The target was a putative restriction endonuclease domain-containing protein from Cyanophyceae, possibly one domain of a longer chain, and the binder was a 118-residue nanobody. All structures and outcomes here were computed, and none rested on a binding measurement.

Target sequence: MTIATYKWTIDRYHQAIDSGIFDGQNLELLRGDLILMPPEGEPHVYFSDRTAQILRGLLLGQAQVRESRPVTLPNGSEPQPDLAIVQPLDTVYLEHHPYPENILWLVEYSYTTLKYDLGDKQIVYAQSEIPEYWVVNLQDLQLTVFRDPSPSGYRTVNNFQDGNISPLAFPSISIEVRRLFEVNRSS

Starting nanobody: EVQLQASGGGLVQPGGSLRLSCAASGITSNKIINSWYRQAPGKQREVVATIYVFGTTYYQDSVEGRFTISRDMAKNTVYLQMNSLKPEDTAVYFCNAYDIARTGDEYWGQGTQVTVSS

Folding the sequences together gives this model.
């Protein structure tokens, strides 16, 4: 090997953050690559915040809902998913971000980053053995649900525009799909 | 490859107690939801108790306060402690494992008979 691109480790990424050189940057680490994330528009912020409120109401005491906070994954990855549904370990997360064993399910709201959320991110989450991953597509008003992780990606992919869905970890909870990306104007 | 073996059933008088056990082998995932179901003669199988991946529990209304589900992660064994038993608790009890990491693969044990009779 003669020349290669530098791949960041989690430890070096944290050292760089701690030094302040990334202050003011919206970054993720994905397989050792630093990814500059675009600003979020008003629909993205509104619906992700509303979904966090809905999930907290449904899940209270069973899991913690984290919004746009890091999760630490294998293979040099530390993304900031819009929602992470994790083990409710409180002060443990002062010591480290959630690891794959702490994560039940991840949600990304997507408009300008759709290829990234359906592509590279999907593969990284599957390789990390995250059981369930949702992409809420705000352009096409569609939910994509990824399940059954493998080294090559999620084996099961289903698309929904309406109806109800239950997350794998909480089968007794029913979520109306349209609430994820639509304001109810008729009630 | 995954096998669940339920045990601990028997005949008991009303107000008595039983403890059911469900030993699992072949499970490779650490993201398992465990449940106990029961089926009385001529009735549909119904969920009695569930223990979720992180240990939160849920109970059918008719058994809440009387039954306790628990799990020993080191032994891969799930328990149902049944106190204050009533004749209407008479059923075949089944344990269940639901692996959320493998497209929700679901595994069932053989039933164990619980009979509550004076």
């Amino acid at each position: 090997m003669t020349i290669a691109t530098y791949k960041w480790t989690i430890d070096r990424y944290h050292q760089a953050i701690d030094s302040g050189i990334f202050d003011g940057q919206n970054l993720e680490l994905l397989r050792g690559d630093l990814i500059l994330m675009p600003p979020e528009g008003e629909p993205h912020v509104y619906f992700s915040d509303r979904t966090a409120q809905i999930l907290r109401g449904l899940l209270l005491g069973q899991a913690q809902v984290r919004e746009s906070r890091p999760v630490t994954l294998p293979n040099g990855s530390e993304p900031q998913p819009d929602l992470a549904i994790v083990q409710p370990l409180d002060t443990v997360y002062l010591e480290h971000h959630p690891y794959p064993e702490n994560i039940l399910w991840l949600v990304e709201y997507s408009y300008t980053t759709l290829k990234y959320d359906l592509g590279d991110k999907q593969i990284v989450y599957a390789q990390s053995e995250i059981p369930e991953y949702w992409v809420v597509n705000l352009q096409d008003l569609q939910l994509t649900v990824f399940r059954d992780p493998s080294p090559s990606g999620y084996r099961t992919v289903n698309n929904f525009q309406d109806g109800n869905i239950s997350p794998l970890a909480f089968p007794s909870i029913s979520i109306e799909v349209r609430r994820l990306f639509e304001v109810n104007r008729s009630s | 490859e995954v096998q669940l073996q339920a045990s601990g059933g028997g005949l008991v008088q009303p107000g008595g107690s039983l403890r059911l056990s469900c030993a699992a082998s072949g499970i490779t995932s650490n993201k398992i939801i465990n449940s106990w179901y029961r089926q009385a003669p001529g009735k549909q199988r119904e969920v009695v108790a569930t223990i979720y991946v992180f240990g939160t529990t849920y109970y059918q209304d008719s058994v809440e306060g009387r039954f306790t589900i628990s799990r020993d992660m080191a032994k891969n064994t799930v328990y149902l402690q049944m106190n204050s038993l009533k004749p209407e608790d008479t059923a075949v009890y089944f344990c269940n494992a639901y692996d959320i990491a493998r497209t929700g693969d679901e595994y069932w044990g053989q039933g164990t008979q619980v009979t509550v009779s004076s």

The site on the target consisted largely of loops, including Gln62, Pro131, Asp148, Pro149 and the stretch from Leu168 to Ser172. Beside them lay helical Pro100 to Asn102 and the strand residue Leu104. Both chains were numbered sequentially, without an antibody scheme. Each variant was built on and compared with the template, meaning the best design so far.

The first variant had tyrosine in place of Asn30, isoleucine in place of Lys31 and tyrosine in place of Ile33 in CDR1, plus glutamine in place of Ile100 in CDR3. It ranked far worse and could not be placed reliably on the target. In the template, Lys31 hydrogen-bonded to the backbone of target Pro100, which an isoleucine side chain cannot do. Ile33 lay against target Ala169 and Pro171, and Ile100 against Pro131, Leu168 and Ala169. Added bulk or polarity may have disturbed these nonpolar contacts, but no single mutation could be blamed.

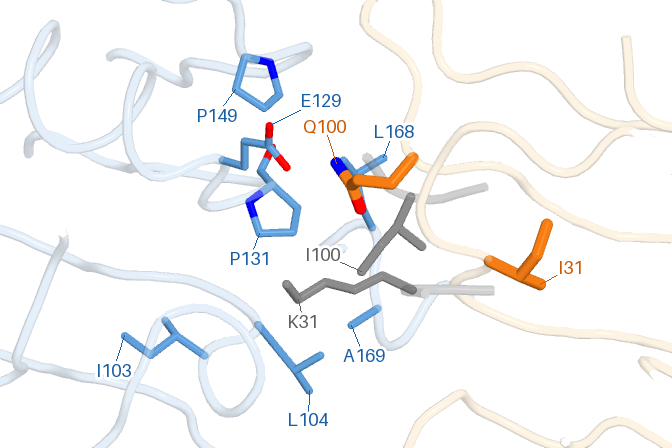
Glutamine in place of Ile100 and isoleucine in place of Lys31, overlaid on the template's pose near target Leu104, Pro131 and Leu168, with old side chains gray, new ones orange and target residues blue. Dashes in these pictures mark polar contacts in a single prediction; some don't hold up in repeat predictions, and the text doesn't count them.

Next came leucine in place of Tyr52 in CDR2 and, in CDR3, phenylalanine in place of Tyr98, leucine in place of Ile100 and tryptophan in place of Arg102. The set was predicted to be very harmful, and its binding mode was uncertain. Tyr52 and Arg102 had only grazed the target, whereas Tyr98 and Ile100 both rested on its Leu168. Leucine is as nonpolar as isoleucine but branches differently, so shape was one possible cause.

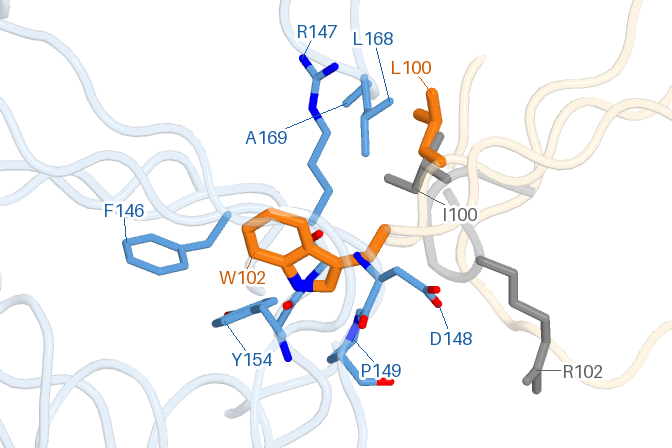
Leucine in place of Ile100 and tryptophan in place of Arg102, overlaid on the template's pose near target Pro131, Asp148 and Leu168.

A variant with arginine in place of Lys31, methionine in place of Tyr52, leucine in place of Phe54 and serine in place of Tyr98 ranked much lower, with no dependable model of the complex. It removed several aromatic rings at once, including that of Phe54, which had covered target Gln87, Asn102 and Leu104. The smaller replacements may have left too little surface in contact.

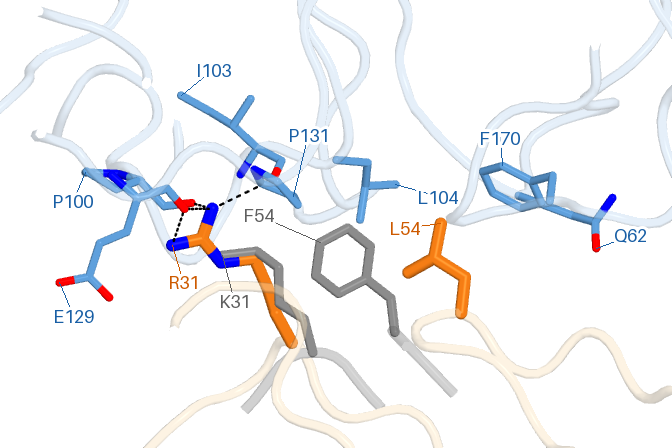
Leucine in place of Phe54 and arginine in place of Lys31, with target Gln62, Pro100 and Leu104.

Leucine in place of Thr103, alone in CDR3, was far inferior by the score and left the nanobody's position unresolved. The threonine had hydrogen-bonded to target Asp148 and sat against Thr156. Leucine has no hydroxyl and puts a larger hydrocarbon group beside the carboxylate, which probably explained the loss.

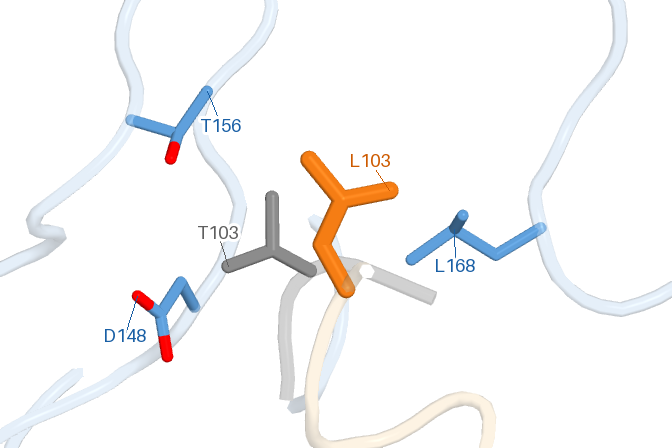
Leucine in place of Thr103, with target Asp148, Thr156 and Leu168.

Asparagine in place of Ala101, together with arginine in place of Thr103, was predicted to bind much more weakly. No trustworthy arrangement emerged. Ala101 had made only marginal contact with the target. Arginine could in principle pair with target Asp148, but may have been too long for the space threonine filled; the asparagine's share was unknown.

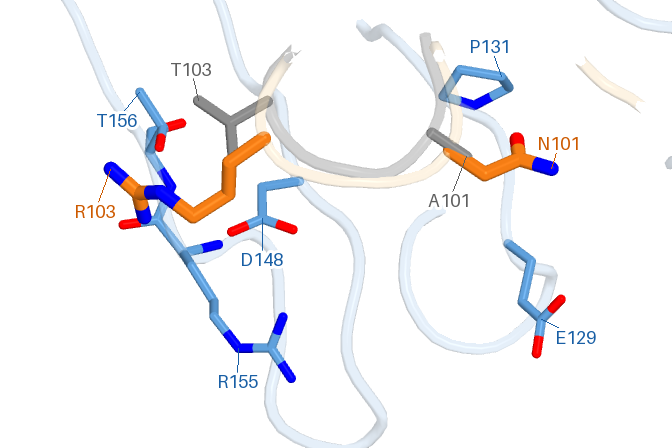
Arginine in place of Thr103 and asparagine in place of Ala101, overlaid on the template's pose near target Pro131, Asp148 and Thr156.

Threonine in place of Ala101, by itself, ranked far better and became the template. Where alanine had hardly reached target Pro131 and Pro149, threonine settled against both rings, suggesting that its short branched side chain filled a gap. Nanobody Thr103 gained a backbone hydrogen bond to target Asp148 and contact with Arg147. Nanobody Tyr52 came to rest on target Pro171, while Tyr98 drew back from target Leu168.

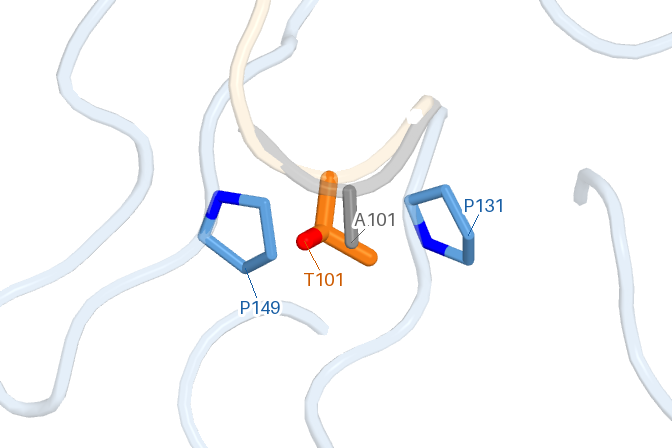
Threonine in place of Ala101, with target Pro131 and Pro149.

With methionine in place of Ile100 as its only mutation, the next variant ranked far lower and had no reliable fit to the target. Methionine remained nonpolar, so the patch formed by target Pro131, Leu168 and Ala169 seemed to prefer isoleucine's compact branched shape to a longer, flexible chain.

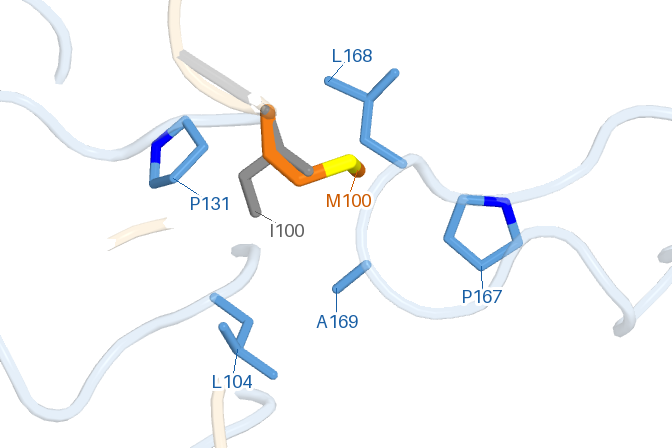
Methionine in place of Ile100, overlaid on the template's pose near target Pro131, Leu168 and Ala169.

Histidine in place of Phe54 was predicted to be strongly harmful, and the modelled complex was uncertain. In this template the CDR2 phenyl ring lay across target Val86, Gln87, Asn102 and Leu104. A smaller, more polar ring was probably a poor cover for the valine and leucine.

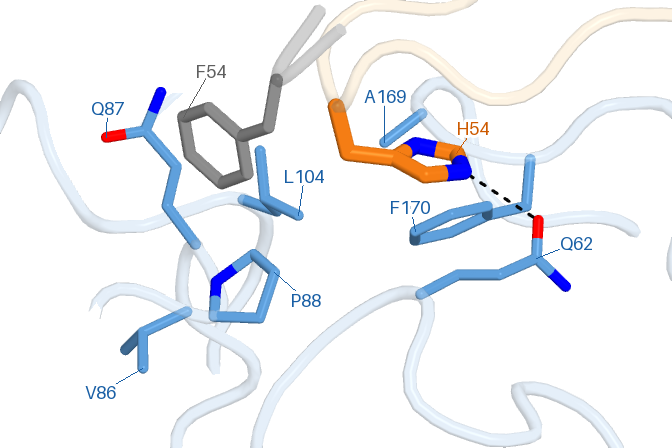
Histidine in place of Phe54, with target Val86, Gln87 and Leu104.

The following variant reworked CDR3 with phenylalanine in place of Tyr98, methionine in place of Ile100, valine in place of Thr101 and tyrosine in place of Arg102. It ranked far worse. Phe98 closed onto target Leu168, and Met100 kept the isoleucine's contacts while reaching target Leu104. However, Val101 held target Pro149 without Pro131, nanobody Ile33 lost target Pro171, and Tyr102 only skimmed the surface. Methionine was a suspect from its earlier result, though the contacts did not explain so large a drop.

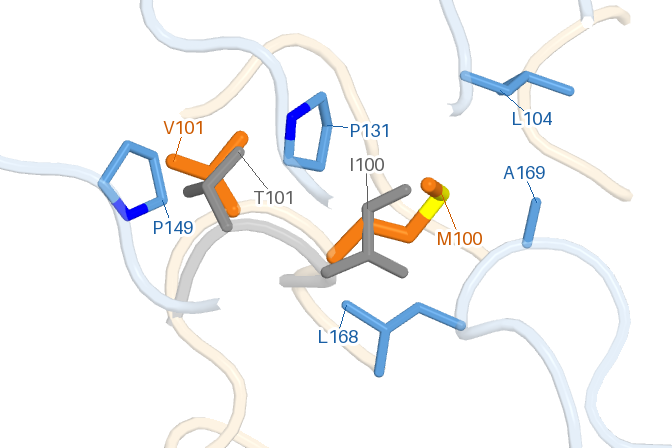
Methionine in place of Ile100 and valine in place of Thr101, with target Leu104, Pro131, Pro149 and Leu168.

In CDR2, serine in place of Thr56 and lysine in place of Tyr58 ranked higher, and both were carried forward. Thr56 had simply leaned on target Gln62; serine added a hydrogen bond to it, perhaps because its hydroxyl could turn more freely. Lys58 brushed target Ser172, where tyrosine had made no lasting contact. Nanobody Tyr52 gained contact with target Phe170, while Thr101 lost target Pro149. Neither mutation was tested alone.

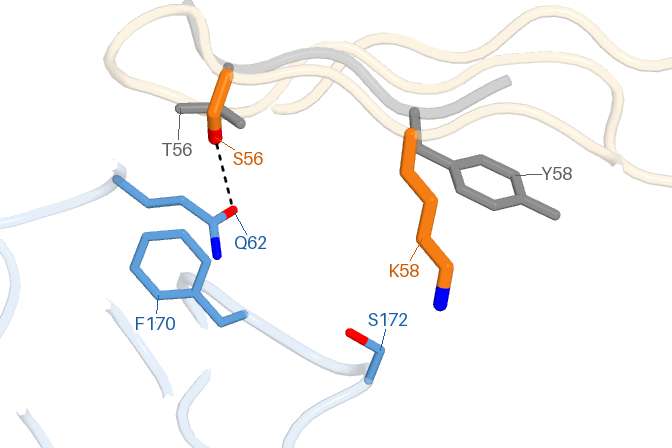
Serine in place of Thr56 and lysine in place of Tyr58, with target Gln62, Phe170 and Ser172.

Arginine in place of Lys31 was predicted to be harmless but no improvement, so lysine stayed. Lysine had hydrogen-bonded to the backbone of target Pro100 and Ile103. Arginine kept the Pro100 bond and the contacts with Glu101 and Pro131, but lost the Ile103 bond. Elsewhere, nanobody Lys58 bonded to target Ser172 and Thr101 regained target Pro149. Either long, positive hydrogen-bond donor appeared to suit this position.

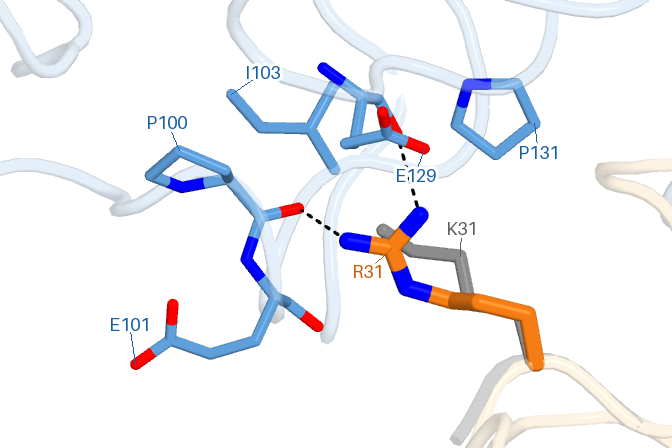
Arginine in place of Lys31, with target Pro100, Glu101, Ile103 and Pro131.

Another variant combined glutamine in place of Asn30, tyrosine in place of Phe54, glycine in place of Ser56 and glutamine in place of Thr101. It was much inferior by the score. Tyr54 formed hydrogen bonds to the target backbone from Glu101 to Ile103 but gave up Val86 and Pro88, and Gln101 bonded to the backbone of target Glu129. Gly56 lost target Gln62 entirely, and Gln30 made no lasting contact. The new bonds may not have repaid the lost contacts and the cost of burying polar groups.

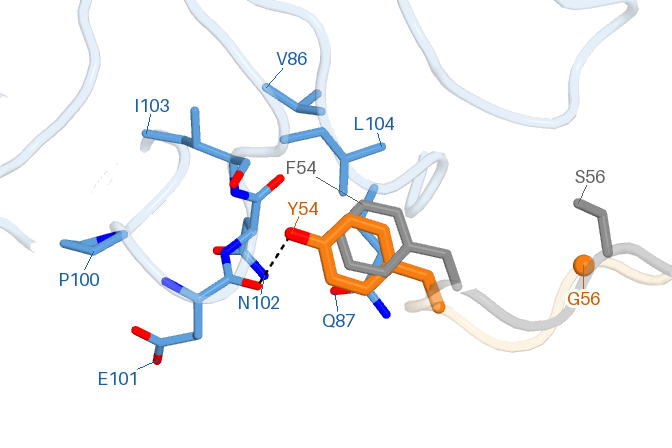
Tyrosine in place of Phe54 and glycine in place of Ser56, with target Val86, Gln87 and Pro100 to Leu104.

Tyrosine in place of Lys31 with phenylalanine in place of Ile100 was predicted to bind far more weakly, and no convincing complex was obtained. The template's Lys31 and Ile100 both touched target Pro131. Rigid rings there could have crowded the proline, and the lysine's charged, hydrogen-bonding tip was also gone.

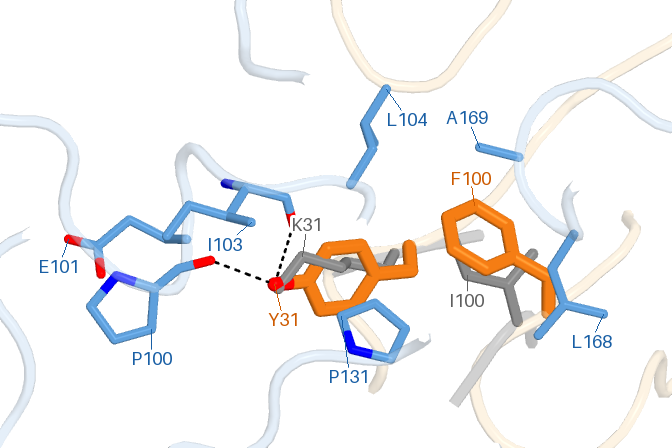
Tyrosine in place of Lys31 and phenylalanine in place of Ile100, with target Pro100, Pro131 and Leu168.

Threonine in place of Asn30, tyrosine in place of Ile32, phenylalanine in place of Tyr98 and serine in place of Gly104 were together predicted to be helpful, and all entered the template. Phe98 sat against target Leu168, which tyrosine had only grazed, a natural pairing of nonpolar groups. The other new residues had no persistent target contact, though they could have shaped the loops. Phe98 had also appeared in variants that ranked far lower, so it could not take sole credit.

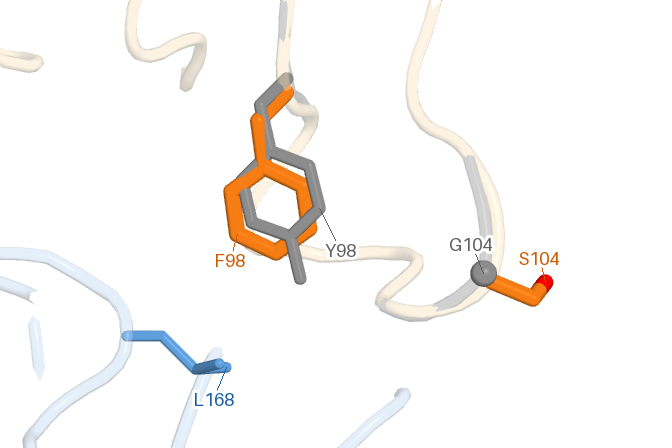
Phenylalanine in place of Tyr98 and serine in place of Gly104, with target Leu168.

Histidine in place of Lys31, serine in place of Tyr52, tyrosine in place of Phe54 and tyrosine in place of Phe98 ranked far lower, leaving the binding geometry in doubt. Histidine lacked lysine's reach toward the target backbone, and serine lacked the ring that had rested on target Phe170 and Pro171. The new tyrosines added hydroxyls near target Leu104 and Leu168. Any of these could have contributed.

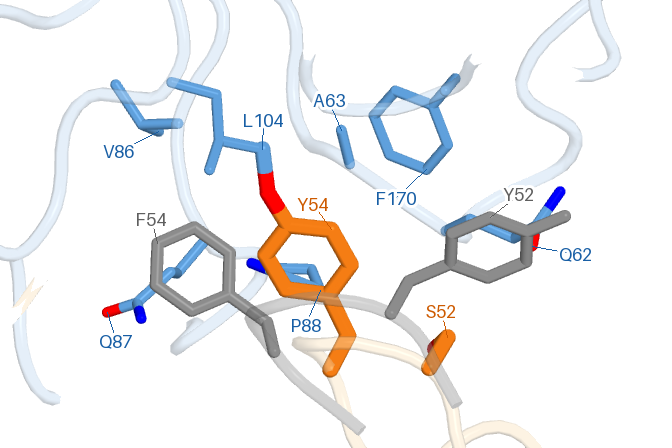
Tyrosine in place of Phe54 and serine in place of Tyr52, with target Gln87, Leu104 and Phe170.

The best design overall carried Thr30, Tyr32, Ser56, Lys58, Phe98, Thr101 and Ser104. It ranked far better than the start, and its interface was predicted with confidence.

Final nanobody: EVQLQASGGGLVQPGGSLRLSCAASGITSTKYINSWYRQAPGKQREVVATIYVFGSTKYQDSVEGRFTISRDMAKNTVYLQMNSLKPEDTAVYFCNAFDITRTSDEYWGQGTQVTVSS

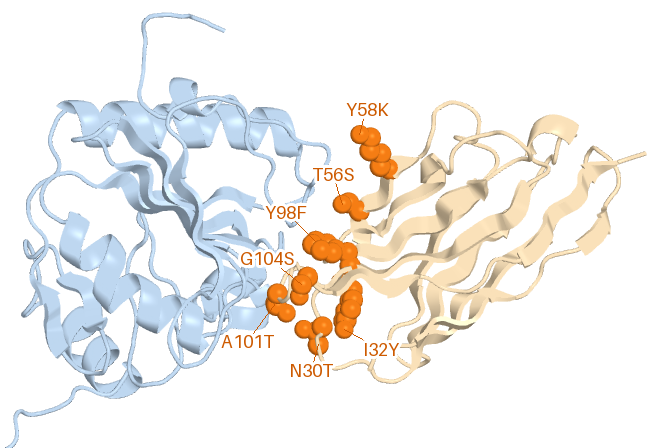
The final complex, with the target pale blue, the nanobody pale orange and side chains that differ from the start as orange spheres.

The predictions favored closely fitting side chains over the target's nonpolar surface. Single mutations gave the clearest support to nanobody Ile100 on target Pro131, Leu168 and Ala169, to Thr101 against target Pro131 and Pro149, and to Phe54 over target Gln87, Asn102 and Leu104. They also favored the small hydroxyl side chain of Thr103 at target Asp148, and allowed lysine or arginine at position 31, facing the backbone of target Pro100.

With less direct evidence, the predictions favored nanobody Phe98 on target Leu168, Tyr52 on target Phe170 and Pro171, and Ile33 on target Ala169 and Pro171. The same held for the hydrogen bonds from Ser56 to target Gln62 and from Lys58 to target Ser172. They argued most clearly against methionine at nanobody position 100, histidine at 54 and leucine at 103, and gave no support to trading close nonpolar contact for extra hydrogen bonds.